The target is a pectinesterase inhibitor from jute, Corchorus olitorius, or possibly one domain of it. The site is a mostly helical surface together with the chain's N-terminal tail, and the binder is an antibody Fv.

Target sequence: MVCTQRYDNALYALNMTAIPAFDEKNYYEAYHAVSIAGHCATTCNDVCNEGGLTMFQQHNNEIYAFTSVVQSLLIKLVPADQL

Starting Fv: VH: QVQLTESGPGLVAPSQSLSITCTVSGFSLTDNEVHWVRQPPGKGLEWLVVIDYDGAKDYNSALKSRLSISKDNSKSQVFLKMNSLQTDDTAMYYCARLSGRYYWGQGTTLTVSS VL: DIELTQSPATLSVTPGDSVSLSCRASQSIDFFLHWYQQKSHESPRLLIKYAKTLESGIPSRFSGSGSGTDFTLSINSVETEDFGMYFCQQNGTDEWTFGGGTKLEIK

Numbering runs sequentially along each chain, without an antibody numbering scheme. Every structure and binding outcome here is computed rather than measured.

At the start, heavy CDR2 holds target M1 through T4 and reaches F56, while heavy CDR3 meets target D8. The light chain covers target Q5, R6 and N9 and a patch around Y12 and I36. Each variant is built on the baseline, the best design so far, and compared with it.

## Variant 1: heavy CDR2 and light CDR3

The swaps are heavy V50→N + heavy D52→N + heavy Y53→F + light T93→F. Heavy V50 and D52 lie against target V2, and D52 also hydrogen-bonds to target C3 and T4. Heavy Y53 rests on target F56, and light T93 grazes target R6.

This variant probably binds the target far worse, and the model cannot place it reliably. Disturbing the heavy D52 hydrogen bonds is a plausible cause, but no swap can be singled out.

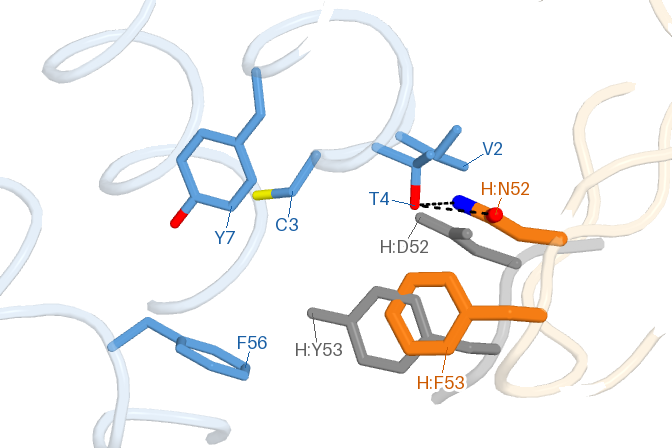
Heavy D52→N and Y53→F near target V2, C3, T4 and F56, with old side chains gray, new ones orange and target residues blue. Dashes in these pictures mark polar contacts in a single prediction; only those that persist from model to model count as bonds in the text.

## Variant 2: heavy CDR2, light CDR1 and CDR3

Next is heavy Y53→T + heavy D54→W + light F32→Y + light T93→K. Heavy Y53 contacts target F56, heavy D54 brushes target L53 and F56, light F32 sits against target N9 and I36, and light T93 skims target R6.

Per the model, the combination probably impairs recognition of the target. No dependable pose emerges, so lost aromatic packing or a lysine repelled by target R6 are only guesses.

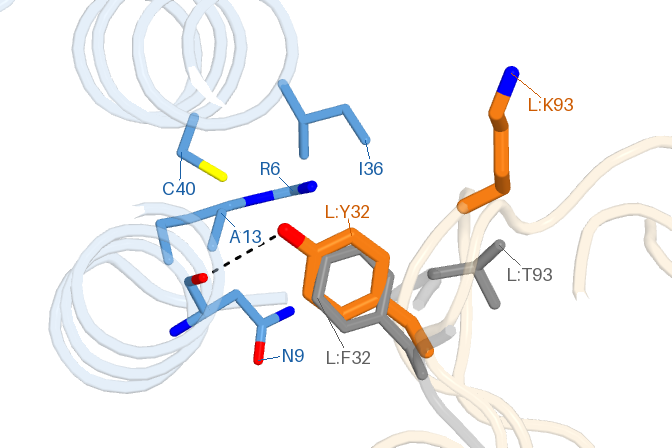
Light F32→Y and T93→K with target R6, N9, A13 and I36.

## Variant 3: heavy 52 and the light loops

Here we have heavy D52→Y + light F31→D + light N91→D + light D94→H. Heavy D52 bonds to target C3 and T4, and light F31 covers target Y12, A13, T17 and I36. Light N91 meets target Q5 and N9, while light D94 forms a salt bridge with target R6.

With these swaps, the binder appears in prediction to bind much less tightly. Its position is uncertain, perhaps because hydrogen bonding, hydrophobic packing and a charge pair are all disrupted together.

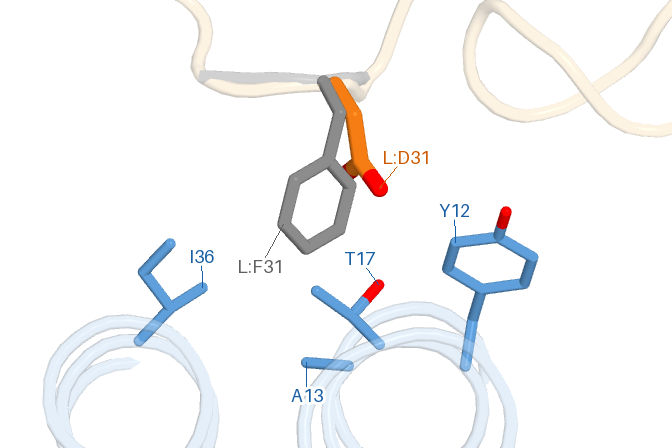
Light F31→D, overlaid on the earlier design's pose, with target Y12, A13, T17 and I36.

## Variant 4: heavy 100

Heavy G100→E adds a side chain to a glycine whose backbone hydrogen-bonds to target D8.

Predicted binding comes out about equal to the baseline, which stays. The backbone bond survives, and although the glutamate is near the like charge of target D8, it may be exposed enough for water to screen the repulsion.

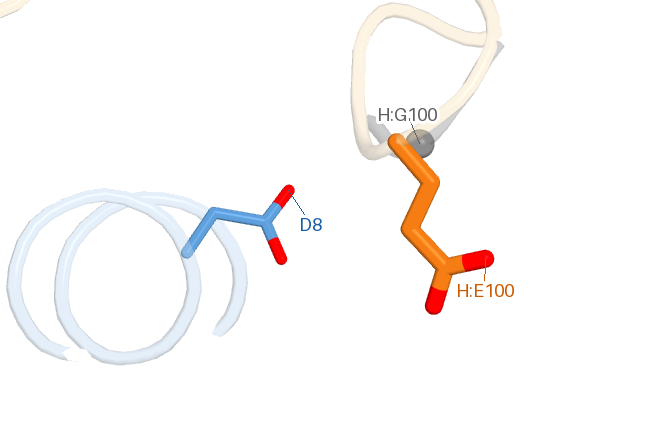
Heavy G100→E beside target D8.

## Variant 5: heavy 57, light CDR2 and CDR3

This one combines heavy K57→V + light Y50→R + light N91→T + light D94→L. Heavy K57 only brushes target M1 and V2. Light Y50 bonds to target N9 and leans on Y12, light N91 contacts target Q5 and N9, and light D94 meets target M1 and R6.

The computed verdict is strongly unfavorable. There is no trustworthy pose to inspect, though losing the tyrosine's contacts along with the salt bridge could account for it.

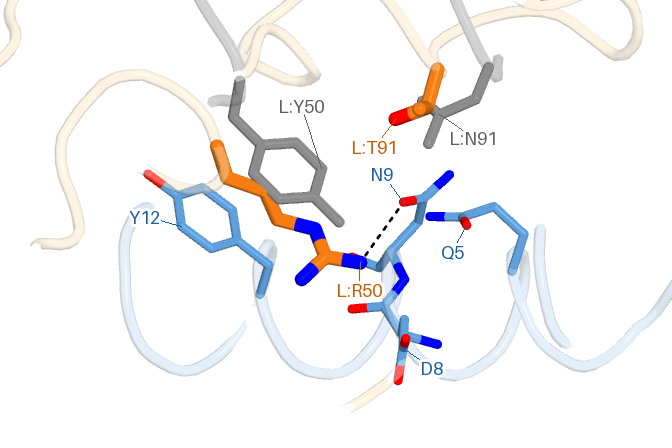
Light Y50→R and N91→T with target Q5, D8, N9 and Y12.

## Variant 6: light 96

Light W96→P replaces a CDR3 tryptophan that lies against target Q5.

Introduce it and what you get is an improvement in predicted binding, making this the new baseline. Proline hardly reaches target Q5, but heavy H35 now does. Heavy S99 also meets target D8, and heavy D58 bonds to the backbone of target M1. Removing the bulky ring seems to let the target settle closer to the heavy chain.

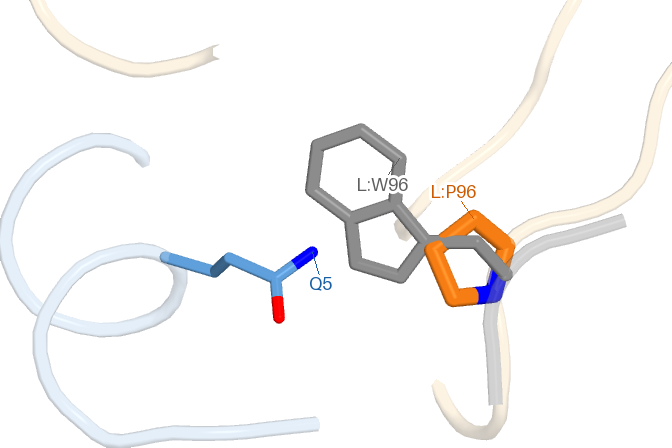
Light W96→P beside target Q5.

## Variant 7: heavy 53

Heavy Y53→I changes the CDR2 residue resting on target F56.

The isoleucine variant probably binds better, by the model's estimate, and is carried forward. It contacts both target M55 and F56, as does neighboring heavy D54 now. A compact, branched hydrophobe likely fits this nonpolar loop more closely than a long aromatic ring.

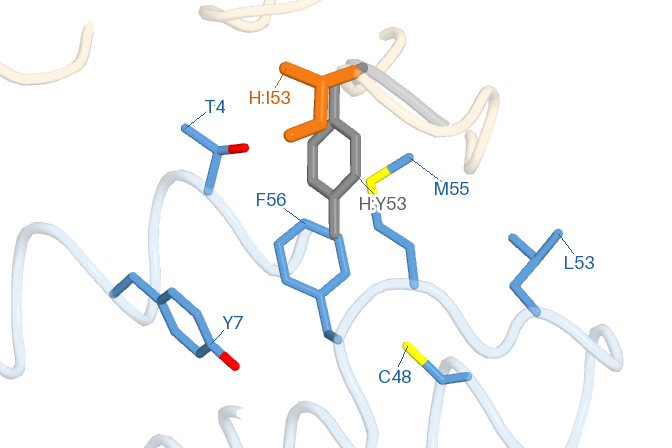
Heavy Y53→I among target T4, Y7, C48, L53, M55 and F56.

## Variant 8: serine at light 91

Light N91→S shortens a CDR3 residue that, in the current baseline, touches target M1 and bonds through its backbone to target N9.

Per the model, recognition is probably left intact, and the baseline stands. Serine gives up target M1 but keeps the backbone bond, suggesting that the amide side chain is dispensable.

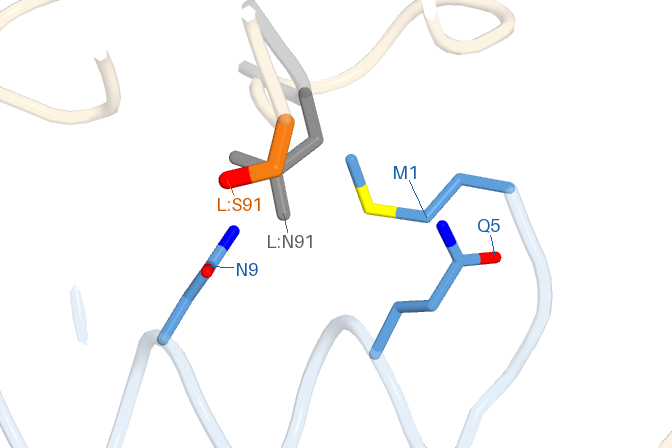
Light N91→S with target M1, Q5 and N9.

## Variant 9: aspartate at light 91

Light N91→D puts a charge on that same residue, next to target M1 and N9, with little change in shape.

With it, the modelled binder appears to hold the target far less tightly. The contacts are unchanged and do not explain the drop. Since neutral asparagine and serine both serve, the likely cost is stripping water from a carboxylate that finds no compensating partner.

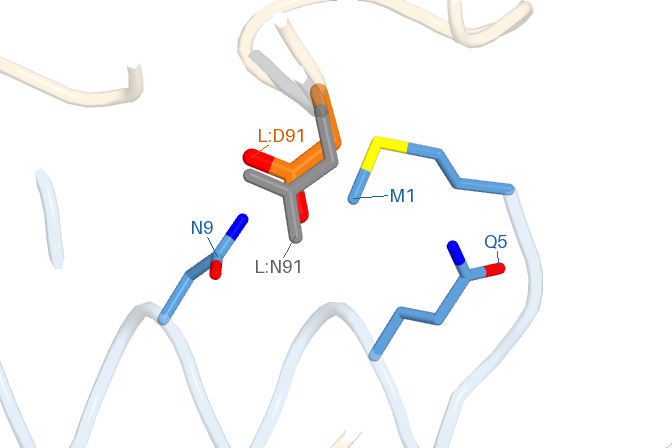
Light N91→D with target M1, Q5 and N9.

## Variant 10: heavy 55 and 58, light 91 and 93

The swaps are heavy G55→D + heavy D58→E + light N91→S + light T93→G. Heavy G55 has no consistent contact, and heavy D58 bonds to the backbone of target M1. Light N91 meets target M1 and N9, and light T93 grazes target M1 and R6.

Computed binding comes out stronger than for the baseline, and all four swaps are kept. Heavy E58 trades the hydrogen bond for packing along target M1 and V2, light S91 adds a side-chain bond to target N9, and heavy E33 gains target V2. Heavy D55 just reaches target L53, and light G93 stays marginal. A closer fit around the tail may be responsible, but the credit cannot be divided, and the serine alone was neutral.

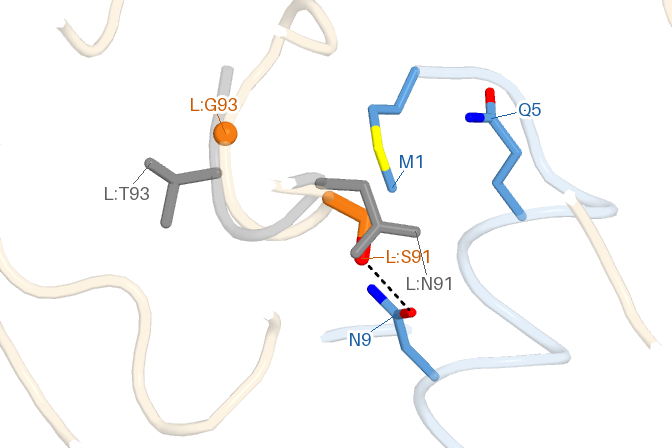
Light N91→S and T93→G with target M1, Q5 and N9.

## Variant 11: heavy 52, light CDR2 and CDR3

Now take heavy D52→N + light Y50→L + light G93→K + light P96→D. Heavy D52 bonds to target C3 and T4, and light Y50 to target D8 and N9. Light G93 skims target M1 and R6, while light P96 sits against target M1.

The prediction for this set is strongly unfavorable, with no reliable placement. Two hydrogen-bonding centers are altered and new charges arrive near the tail, any of which might be to blame.

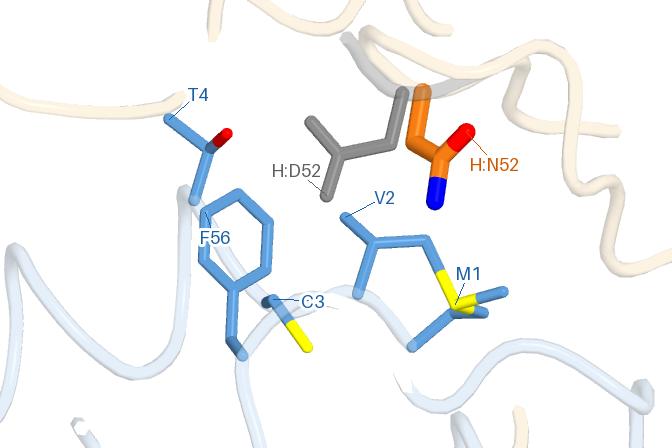
Heavy D52→N with target M1, V2, C3, T4 and F56.

## Variant 12: heavy 100 again

Heavy G100→R brings a positive charge to the glycine whose backbone bonds to target D8.

Make this swap and you get no real shift in predicted binding, so glycine stays. The backbone bond persists, no salt bridge forms, and heavy E33 loses target V2. With either charge tolerated, this position seems to work through its main chain.

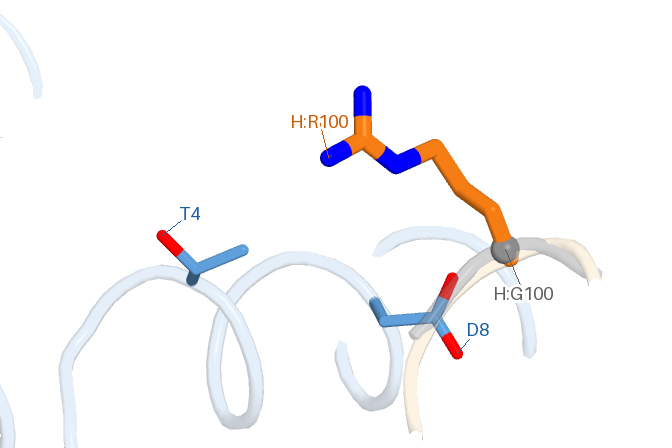
Heavy G100→R with target T4 and D8.

## Variant 13: light 30

Light D30→F replaces a CDR1 aspartate lying against target I36.

The variant is predicted to bind about equally, and is not kept. Phenylalanine retains target I36 and adds H32, but extra contact at what is probably an exposed rim seems to be worth little.

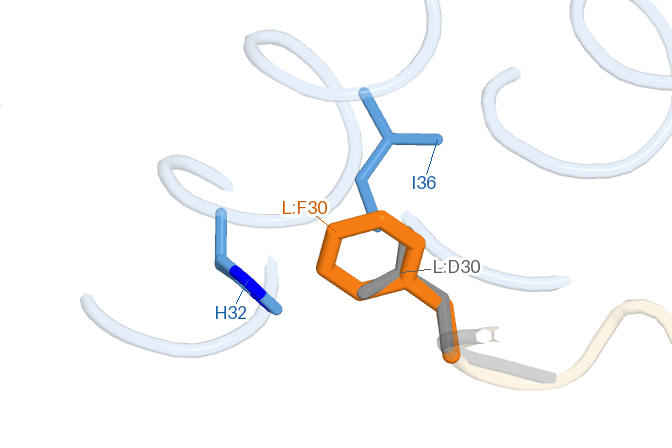
Light D30→F with target H32 and I36.

## Variant 14: heavy 32

Heavy N32→D alters a CDR1 residue with no lasting hold on the target.

Per the model, it probably impairs recognition. The aspartate only grazes target T4, but its surroundings rearrange: heavy E33 and V50 lose target V2, and heavy H35 loses target Q5. New contacts, from heavy A56 to target V2 and from heavy E33 and S99 to target Q5, apparently fail to compensate. Another acid beside heavy E33 may shift the loop.

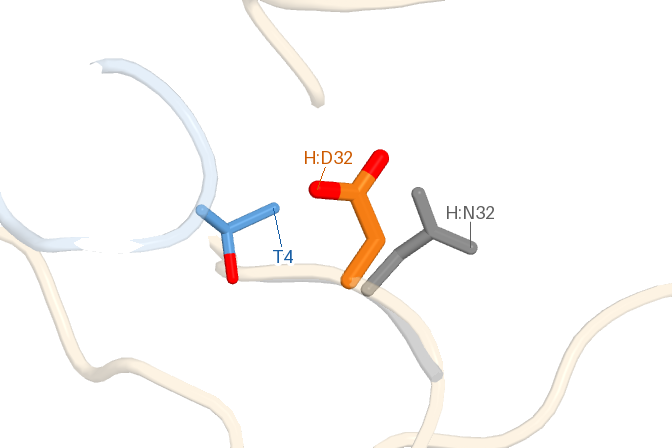
Heavy N32→D near target T4.

## Variant 15: heavy 52 alone

Heavy D52→L changes the aspartate that fits against target V2 and T4, bonding to the backbone of C3 and T4 and to the T4 hydroxyl.

With leucine, the binder appears to bind far less tightly in the model, which finds no convincing pose. Leucine is roughly similar in size but its side chain cannot hydrogen-bond, so this is the clearest evidence that the polar network anchors the complex.

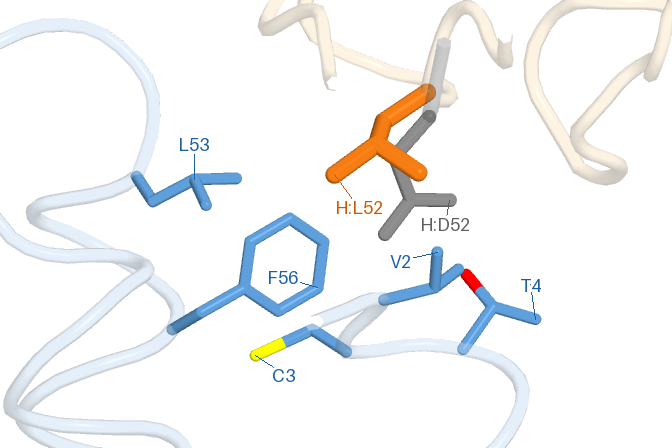
Heavy D52→L with target V2, C3, T4, L53 and F56.

## Variant 16: heavy 55

Heavy D55→N neutralizes a CDR2 residue in glancing contact with target L53.

Predicted binding comes out level with the baseline, which is retained. Asparagine makes no stable contact, and light P96 slips off target M1. The charge at heavy 55 therefore seems to contribute little.

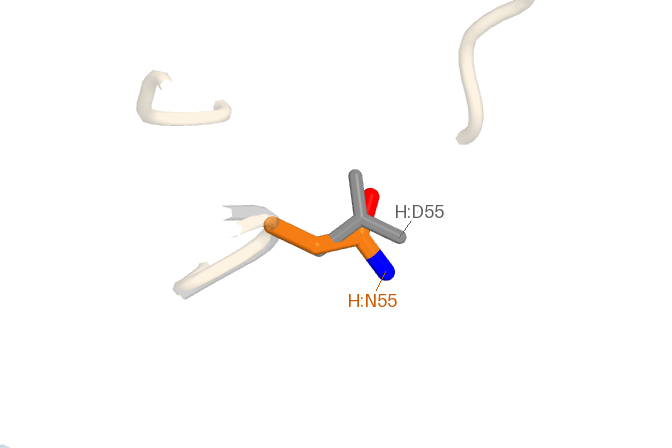
Heavy D55→N, with no target residue near enough to draw.

## Variant 17: heavy 33

Heavy E33→F puts a ring where the CDR1 glutamate lies against target V2, T4 and Q5.

The modelled effect is strongly unfavorable. Phenylalanine touches the same residues, but heavy H35 loses target Q5 and heavy G100 loses its bond to target D8. Heavy S99 exchanges its packing against that aspartate for a hydrogen bond. The rigid ring probably wedges its neighbors away from the helix.

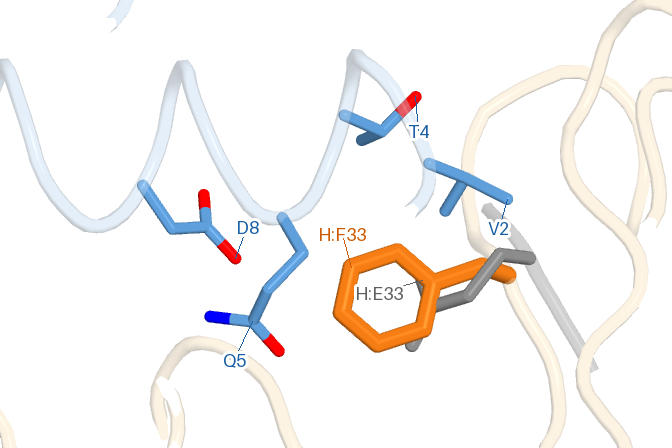
Heavy E33→F with target V2, T4, Q5 and D8.

## Variant 18: heavy 53 again

Heavy I53→Y restores the original tyrosine where isoleucine contacts target M55 and F56.

Introduce it and what you get is a steep decline in predicted binding. Tyrosine keeps only target F56, heavy D54 loses target M55, and heavy E33 loses target V2. This supports the idea that the smaller side chain lets the whole loop sit closer.

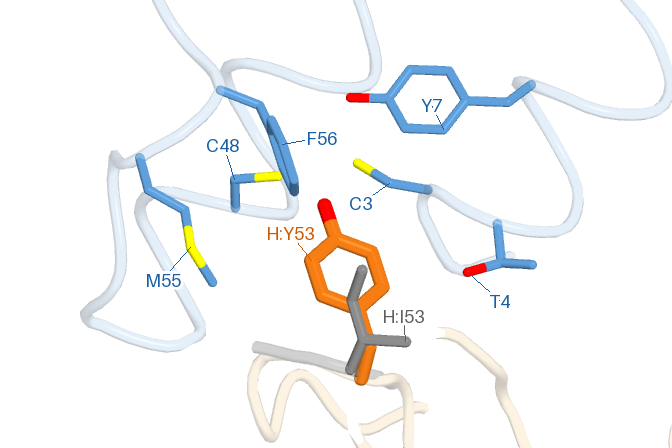
Heavy I53→Y with target C3, T4, Y7, C48, M55 and F56.

## The resulting design

The best design is variant 10, carrying heavy Y53→I + G55→D + D58→E and light N91→S + T93→G + W96→P. It is predicted to bind far better than the start, although confidence in its interface is only moderate.

Final Fv: VH: QVQLTESGPGLVAPSQSLSITCTVSGFSLTDNEVHWVRQPPGKGLEWLVVIDIDDAKEYNSALKSRLSISKDNSKSQVFLKMNSLQTDDTAMYYCARLSGRYYWGQGTTLTVSS VL: DIELTQSPATLSVTPGDSVSLSCRASQSIDFFLHWYQQKSHESPRLLIKYAKTLESGIPSRFSGSGSGTDFTLSINSVETEDFGMYFCQQSGGDEPTFGGGTKLEIK

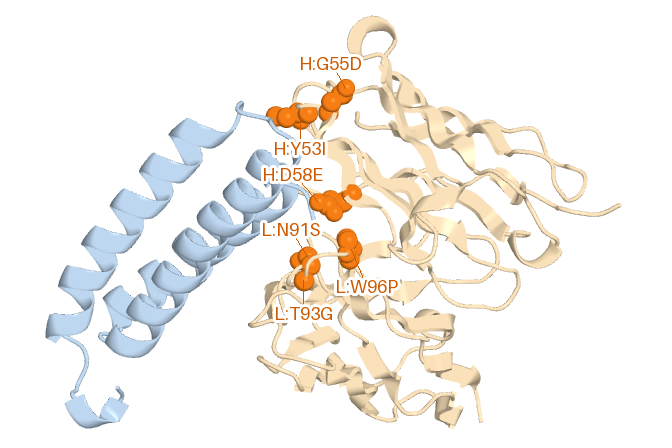
The whole final complex, with the target pale blue, the binder pale orange and side chains that differ from the start as orange spheres.

## What this target wants

The predictions favor a close fit around the target's N-terminus. Aspartate at heavy 52 supplies the hydrogen bonds to target C3 and T4, and every variant replacing it fares far worse. Around it, heavy E33, V50 and E58 enclose target V2. Moderate size is favored nearby: isoleucine over tyrosine at heavy 53 against target M55 and F56, proline over tryptophan at light 96, and glutamate over phenylalanine at heavy 33.

On the helical face, the favored designs keep aromatic light F31 and F32 against target I36, light Y50 bonded to target D8 and N9, and acidic light D94 paired with target R6. These are changed only in combinations, so their individual importance is less certain. Light 91 suits a small, neutral, polar side chain, while heavy 55, heavy 100 and light 30 tolerate the single swaps tried without benefit.

The predictions argue against new acids at light 91 or heavy 32, bulky rings at heavy 33, heavy 53 or light 96, and giving up the hydrogen bonds of heavy D52.